Sequence edits to a nanobody designed against a PqqD family protein

The target was a PqqD family protein from Pseudomonadota, possibly a single domain of it, with the sequence: MPEEKLQRSKDLLGAAVGEEFLMMSIEKGSYFSLNSVGARIWELLENPLTVGELVIRLAEEYDVSPDTCRNEVETFLTALRERGMLN

The starting binder was this nanobody, numbered sequentially like the target rather than by an antibody scheme: QVQLVESGGGLVQTGDSLRLSCAASGRTISNYNMGWFRQAPGKERELVAAITRSGRSMYYADFAKGRFTISRDNAKNMLYLRMSSLKPEDTAVYYCAALAGFIEDYSSDEYDYWGQGTQVTVSS

Backbone model:
Amino acid sequence: MPEEKLQRSKDLLGAAVGEEFLMMSIEKGSYFSLNSVGARIWELLENPLTVGELVIRLAEEYDVSPDTCRNEVETFLTALRERGMLN
Amino acid sequence: QVQLVESGGGLVQTGDSLRLSCAASGRTISNYNMGWFRQAPGKERELVAAITRSGRSMYYADFAKGRFTISRDNAKNMLYLRMSSLKPEDTAVYYCAALAGFIEDYSSDEYDYWGQGTQVTVSS
């Protein structure tokens, strides 16, 4: 089955602050900090991608196995979804 | 979905040591930063200690430094808190919590999954 495309919620802002990347939900007025990998995932999702497409790109950029990458990425994406950051 | 169950709490005397355990199920904790929090009656829940998903960095609240040690065993899917030199002010419910990797807000109580807590009571 083709994978569903991941899509960022439209009510969000992200900005680099020093060495951290901050994400803010305009709707909820909450924020949290991402490391460089989290920030890169968020950047790539400017355009909708499937999890498979995202993992292929990240595994190449970070020179890690696709299986390890997928496991870590899916954990993060689940957290983003539960925080209302993905549609 | 991660389920977290704390154990090892109880009634102890001032100066005693106690080891809390947190058993995780559903998913491995290897992809989560983990933390211990506590909440005394009438107080806000506060960070005790946090440990990164790799186990290489640990963060402690000031009251815990030198007395408490956080550790994890990813192979057994367990998180631990060793508490020593316990004081009555350590009396609280202690919670295990999991924060997804790539998120760095270790001291915030906005963790993704929480246990139900284990009571620690330290008598005079």
């Amino acid at each position: 089955m083709p994978e569903e495309k991941l899509q960022r919620s439209k009510d969000l802002l992200g900005a680099a602050v020093g060495e951290e990347f901050l994400m803010m939900s305009i709707e909820k007025g909450s924020y949290f900090s991402l490391n460089s990998v989290g920030a890169r995932i968020w950047e790539l999702l400017e355009n909708p991608l499937t999890v498979g497409e995202l993992v292929i790109r990240l595994a190449e950029e970070y020179d890690v196995s696709p299986d390890t990458c997928r496991n870590e990425v899916e954990t993060f994406l689940t957290a983003l979804r539960e925080r209302g950051m993905l549609n | 979905q991660v389920q977290l169950v704390e154990s090892g709490g109880g009634l102890v005397q001032t100066g005693d040591s106690l080891r809390l355990s947190c058993a995780a199920s559903g998913r491995t904790i290897s992809n989560y930063n983990m933390g211990w929090f506590r909440q005394a009656p009438g107080k806000e829940r506060e960070l005790v200690a946090a440990i990164t998903r790799s186990g290489r960095s640990m963060y402690y609240a000031d009251f815990a430094k030198g007395r408490f040690t956080i550790s994890r065993d990813n192979a057994k899917n367990m998180l631990y808190l060793r508490m020593s030199s316990l004081k009555p002010e350590d009396t609280a419910v202690y919670y295990c919590a999991a924060l997804a990797g790539f998120i760095e807000d270790y001291s915030s109580d906005e963790y993704d999954y929480w246990g139900q807590g284990t009571q620690v009571t330290v008598s005079s």

All structures and effects on binding described here were computed, and none was measured in an experiment.

The first trial made the edit Y113→L in the binder's CDR3, and the variant was predicted to bind far worse than the starting design. Y113 had only grazed target T78 and E82, yet with leucine the complex could not be modelled reliably. Such light contacts did not explain so large a loss, and the starting design remained the best design so far.

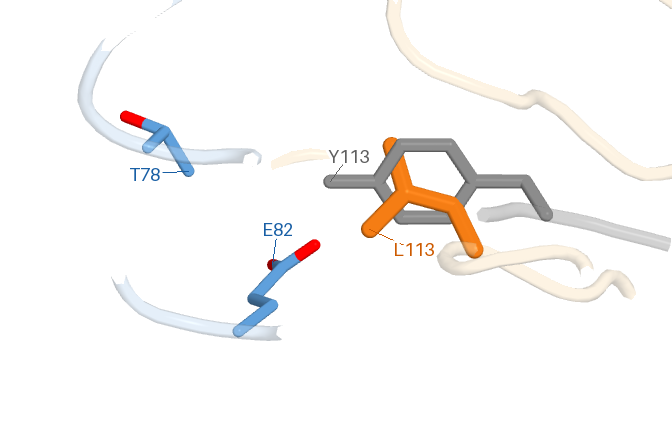
Binder edit Y113→L beside target T78 and E82, with the old side chain in gray, the new one in orange and target residues in blue. Dashes in these pictures mark polar contacts in a single prediction; the text follows the consensus of the predictions, so the two can differ.

In trial 2, N31→D in CDR1 gave far worse predicted binding. Binder N31 had rested against N71, E72 and T75 on a target helix, hydrogen bonding to N71 and T75, whereas the variant had no dependable pose. Aspartate has nearly the same shape, but it probably suffered from losing the amide's hydrogen bond donor and placing a negative charge beside target E72.

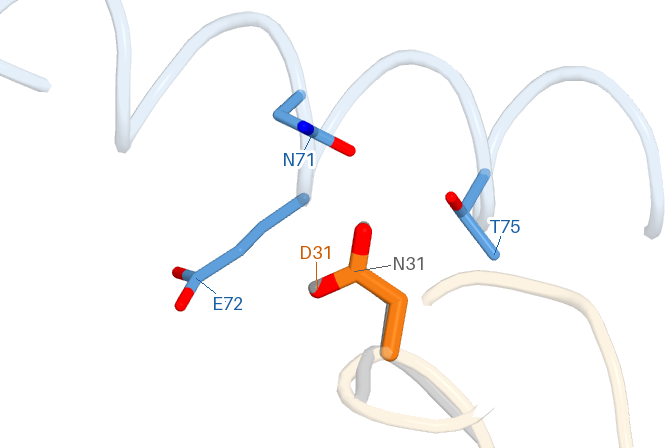
N31→D laid onto the earlier design's pose, with target N71, E72 and T75.

Trial 3 introduced F102→M in CDR3 and was predicted to bind far worse. Binder F102 had made a backbone hydrogen bond with target N35, and it lay against that residue and V37, G38, I41, E72 and F76. No convincing complex was found with methionine. Although hydrophobic, its flexible chain may have filled this largely nonpolar site less well than a broad, rigid ring.

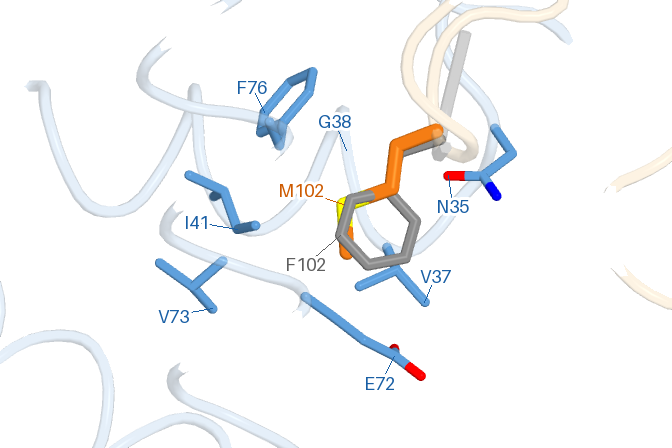
F102→M among target N35, V37, G38, I41, E72, V73 and F76.

Trial 4 combined Y32→S + R53→S, in CDR1 and CDR2, and predicted binding was far worse. Binder Y32 had leaned on target T75, and binder R53 had formed a salt bridge with target E72. Serine is short and uncharged, so it was unlikely to replace either interaction, and the variant's placement was uncertain. The loss could not be divided between the two edits.

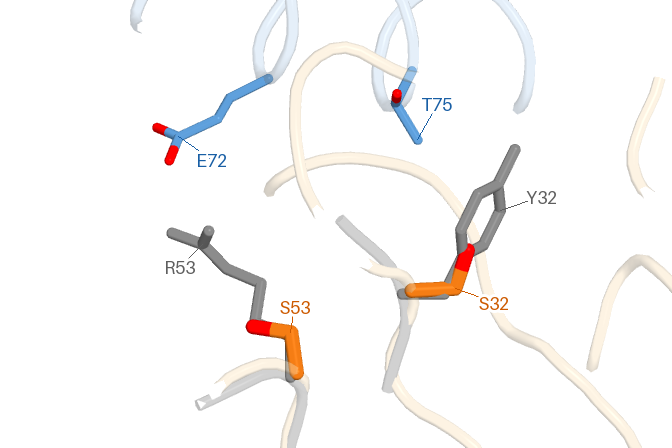
Y32→S + R53→S laid onto the earlier design's pose, with target E72 and T75.

With I103→P in CDR3, trial 5 was predicted to bind far worse. Binder I103 had packed against the rings of target F32 and F76, and the proline variant gave no reliable pose. Proline offers less nonpolar reach and restricts the backbone, which may have disturbed the main-chain hydrogen bonds made by the flanking binder residues F102 and E104.

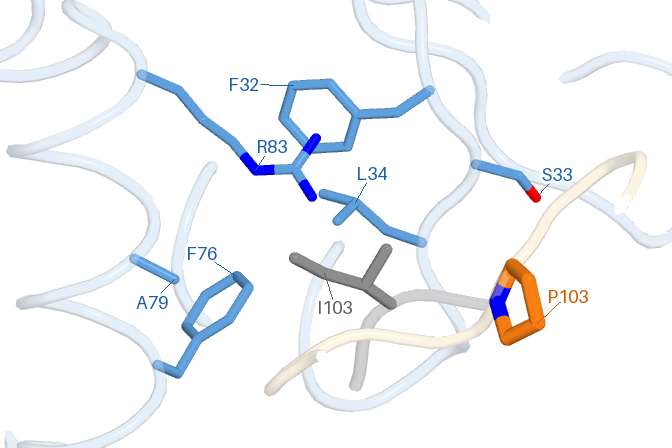
I103→P laid onto the earlier design's pose, with target F32, F76 and nearby residues.

Trial 6 returned to CDR1 with N31→H, for which far worse binding was predicted. The asparagine's hydrogen bonds to target N71 and T75 gave way to a complex that could not be placed with confidence. Histidine can also form hydrogen bonds, but its ring was plausibly too bulky for a position so close to the helix.

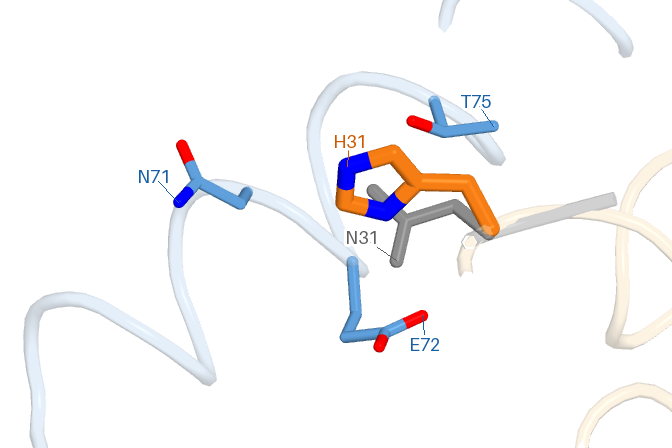
N31→H beside target N71, E72 and T75.

The CDR3 edit E104→D, in trial 7, led to a prediction of far worse binding. Binder E104 had paired its backbone with that of S33 on a target strand and packed against target L34 and N35. The aspartate variant had no trustworthy pose despite keeping the charge. Its shorter side chain may have lost that packing, or suited the strand-like backbone less well.

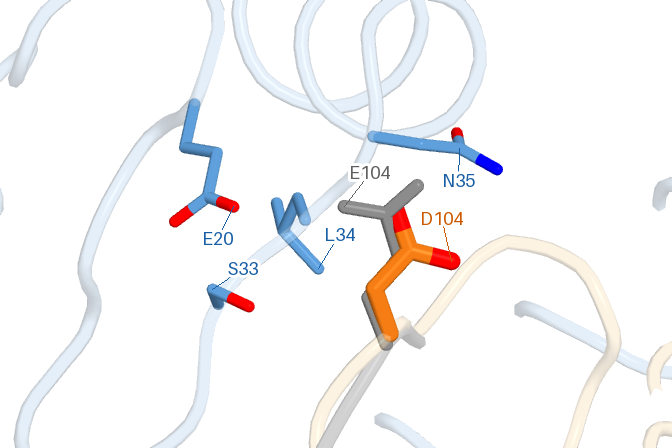
E104→D with target E20, S33, L34 and N35.

Trial 8 tested Y32→F, which was predicted to bind far worse. The edit removed only a hydroxyl from the binder ring that had rested on target T75, yet no reliable complex emerged. That packing alone did not explain the result, since phenylalanine could in principle supply it too.

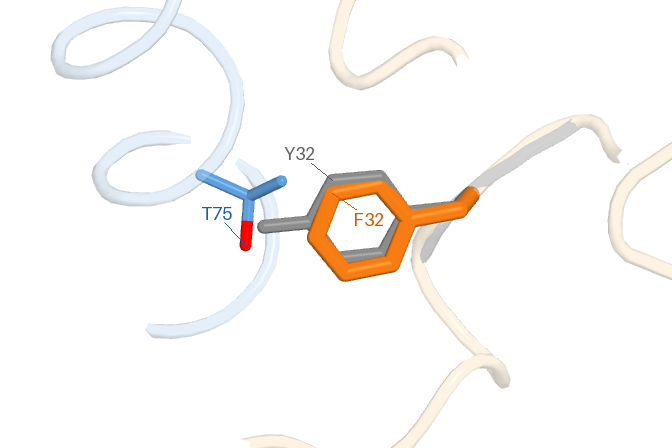
Y32→F laid onto the earlier design's pose, with target T75.

Y32→N followed in trial 9, and predicted binding was again far worse. Asparagine kept a polar group but gave up the ring that had met target T75, and the pose was unresolved. Together with the phenylalanine result, this suggested that the position needed both the ring and the hydroxyl of tyrosine. The starting design was still the best design so far.

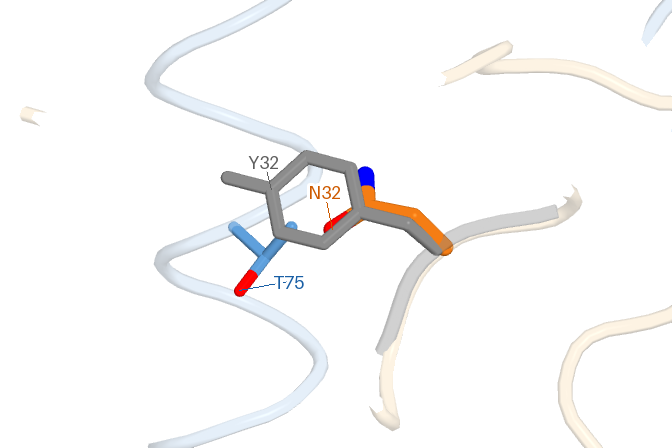
Y32→N laid onto the earlier design's pose, with target T75.

Trial 10 paired N31→T + S108→A and was predicted to bind better. Binder T31 kept the packing on target N71, E72 and T75 and the hydrogen bond to T75, though not the one to N71. Position 108 in CDR3 had no steady target contact as either serine or alanine, and elsewhere binder D105 lost its packing on target F32. Small, neutral threonine appeared compatible with the helix, but neither edit was tried alone, so neither could be credited with the gain. Both were carried forward in the new best design so far.

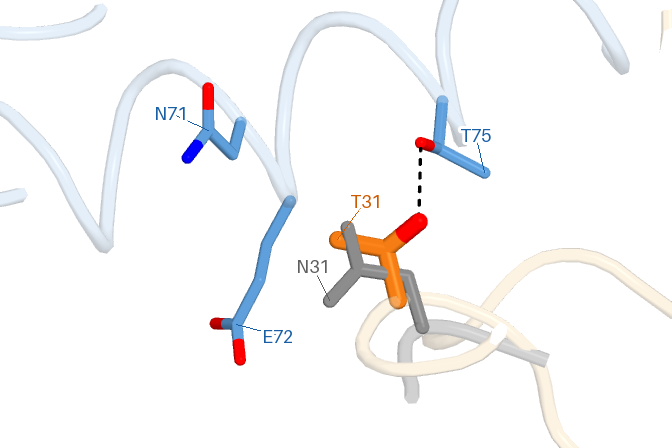
N31→T against target N71, E72 and T75.

In trial 11, S54→R in CDR2 yielded better predicted binding. The serine had made no lasting contact with the target, whereas arginine formed a salt bridge with target E72, already the partner of binder R53. The long, positive side chain probably helped by reaching an acidic group that serine could not. The edit was retained in the best design so far.

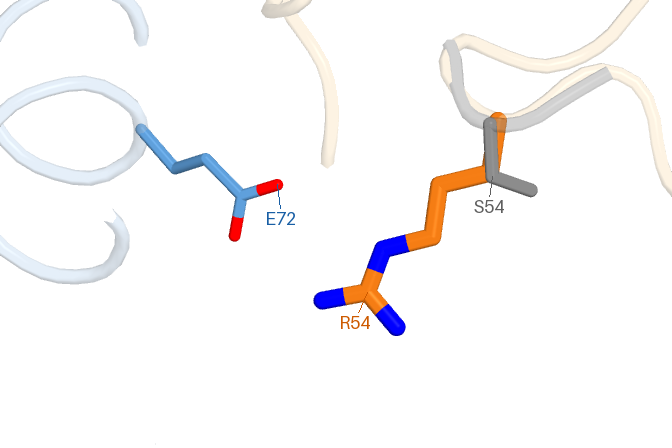
S54→R with target E72.

Trial 12 made Y113→R, and predicted binding was about the same. In the best design so far, binder Y113 hydrogen bonded to target E82. Arginine replaced this with a salt bridge, while binder R53 lost its packing on target E72, so a gain and a loss may have cancelled. Tyrosine and arginine can both donate a hydrogen bond to E82, which might explain why they fared better than leucine. The edit was not kept.

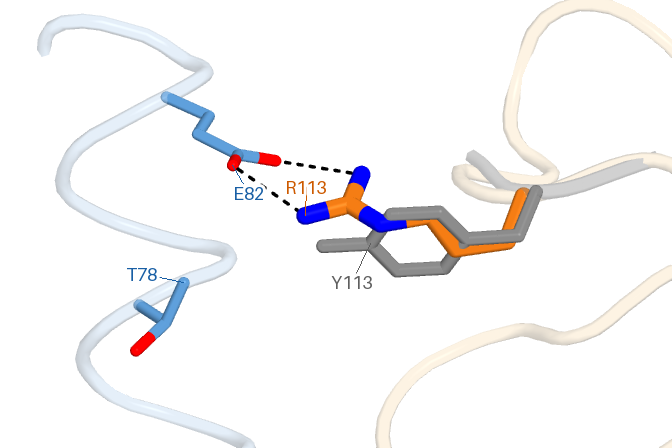
Y113→R beside target T78 and E82.

The CDR1 edit T31→R of trial 13 was predicted to bind far worse. Threonine had fitted against target N71, E72 and T75 and hydrogen bonded to T75, but the arginine variant could not be positioned reliably. A positive charge near E72 was therefore not enough. As with histidine, bulk was a likely obstacle.

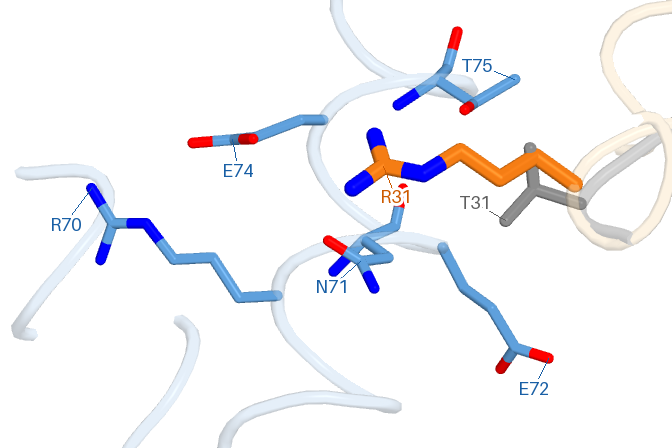
T31→R laid onto the earlier design's pose, with target R70, N71, E72, E74 and T75.

For F102→I in trial 14, the prediction was far worse binding. The binder's phenylalanine had spanned the site lined by target V37, G38, I41 and F76, and isoleucine left no dependable pose. Neither this branched side chain nor the flexible methionine had substituted for it, which pointed to a need for the ring's size and flat shape as well as its hydrophobicity.

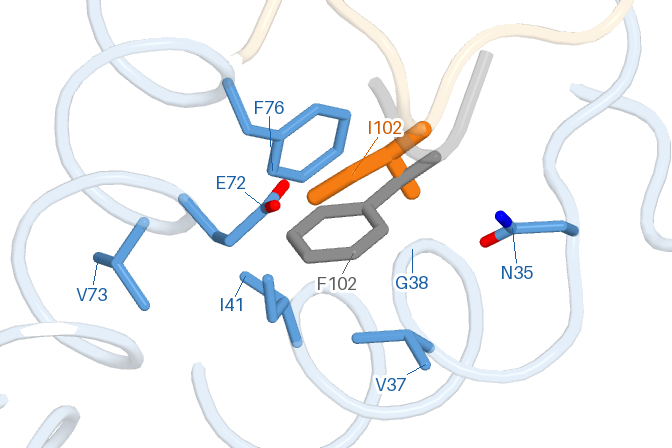
F102→I among target N35, V37, G38, I41, E72, V73 and F76.

Trial 15 reversed a CDR2 charge with R53→E, and the variant was predicted to bind far worse. Binder R53 had both packed on target E72 and formed a salt bridge with it, and with glutamate the binding mode became uncertain. The edit probably turned attraction into repulsion, which the neighbouring binder R54 did not offset.

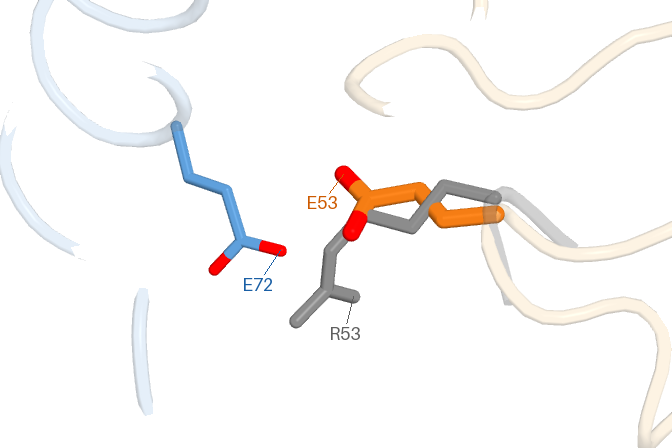
R53→E laid onto the earlier design's pose, with target E72.

Trial 16 introduced D105→S in CDR3 and was predicted to bind better. Binder D105 had by then only brushed Y31, F32 and S33 on the target strand. Serine hydrogen bonded to the backbone of target Y31 and packed on target F32. A small, uncharged hydroxyl side chain could probably approach the strand more easily than a carboxylate, and this variant became the best design so far.

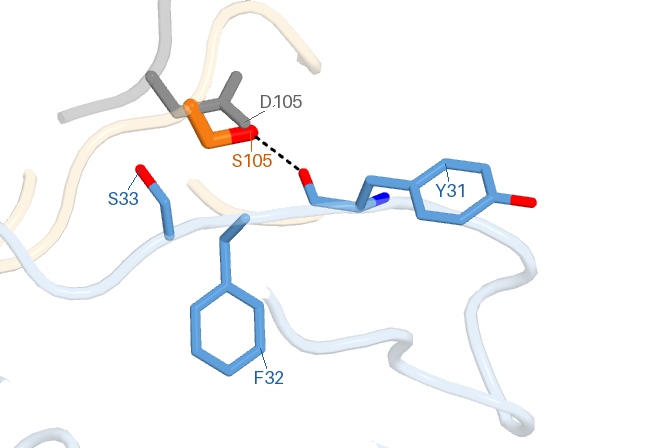
D105→S beside target Y31, F32 and S33.

In trial 17, S105→Y produced far worse predicted binding. Serine's hydrogen bond to the backbone of target Y31 and its packing on target F32 gave way to an unreliable pose. Tyrosine also carries a hydroxyl, but holds it much farther out, on a ring that was probably too large for the space. Serine was retained.

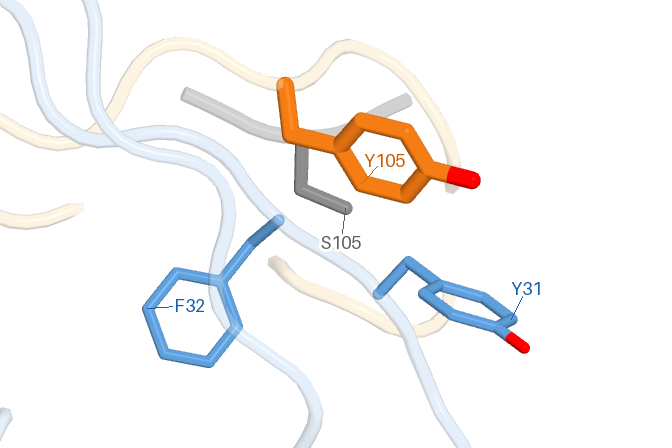
S105→Y beside target Y31 and F32.

The best design overall was that of trial 16, carrying N31→T + S54→R + D105→S + S108→A. It was predicted to bind far better than the starting design, with a confidently modelled interface, and its sequence was: QVQLVESGGGLVQTGDSLRLSCAASGRTISTYNMGWFRQAPGKERELVAAITRRGRSMYYADFAKGRFTISRDNAKNMLYLRMSSLKPEDTAVYYCAALAGFIESYSADEYDYWGQGTQVTVSS

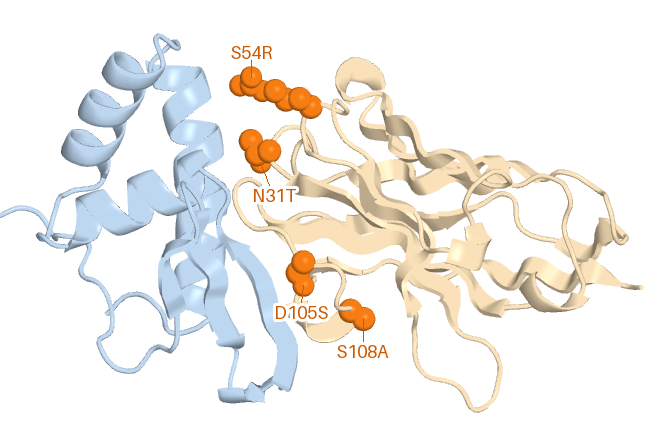
The whole final complex, with the target in pale blue, the binder in pale orange and side chains that differ from the start as orange spheres.

Taken together, the predictions favored a nonpolar centre in CDR3, with binder F102 in the site formed by target V37, G38, I41 and F76, and binder I103 against target F32 and F76. Main-chain hydrogen bonds from binder F102 to target N35 and from binder E104 to target S33 held this segment in place. Glutamate was preferred to aspartate at binder position 104, even though it lay near the like-charged target E20. Binder position 105 did best with a small, neutral serine that could reach the backbone of target Y31.

Along the target helix bearing N71, E72 and T75, the predictions favored a small, neutral polar residue at binder position 31, tyrosine at 32, and arginines at 53 and 54 to pair with target E72. The final model also had binder A100 against target T75, binder D109 against target K28, and salt bridges from binder E110 to target K28 and R83 and from binder D112 to target R83, although none of these positions was varied. The predictions disfavored negative charge at binder positions 31 and 53, bulk at 31 and 105, aliphatic replacements for the ring at 102, proline at 103, and leucine in place of a hydrogen bond donor at 113.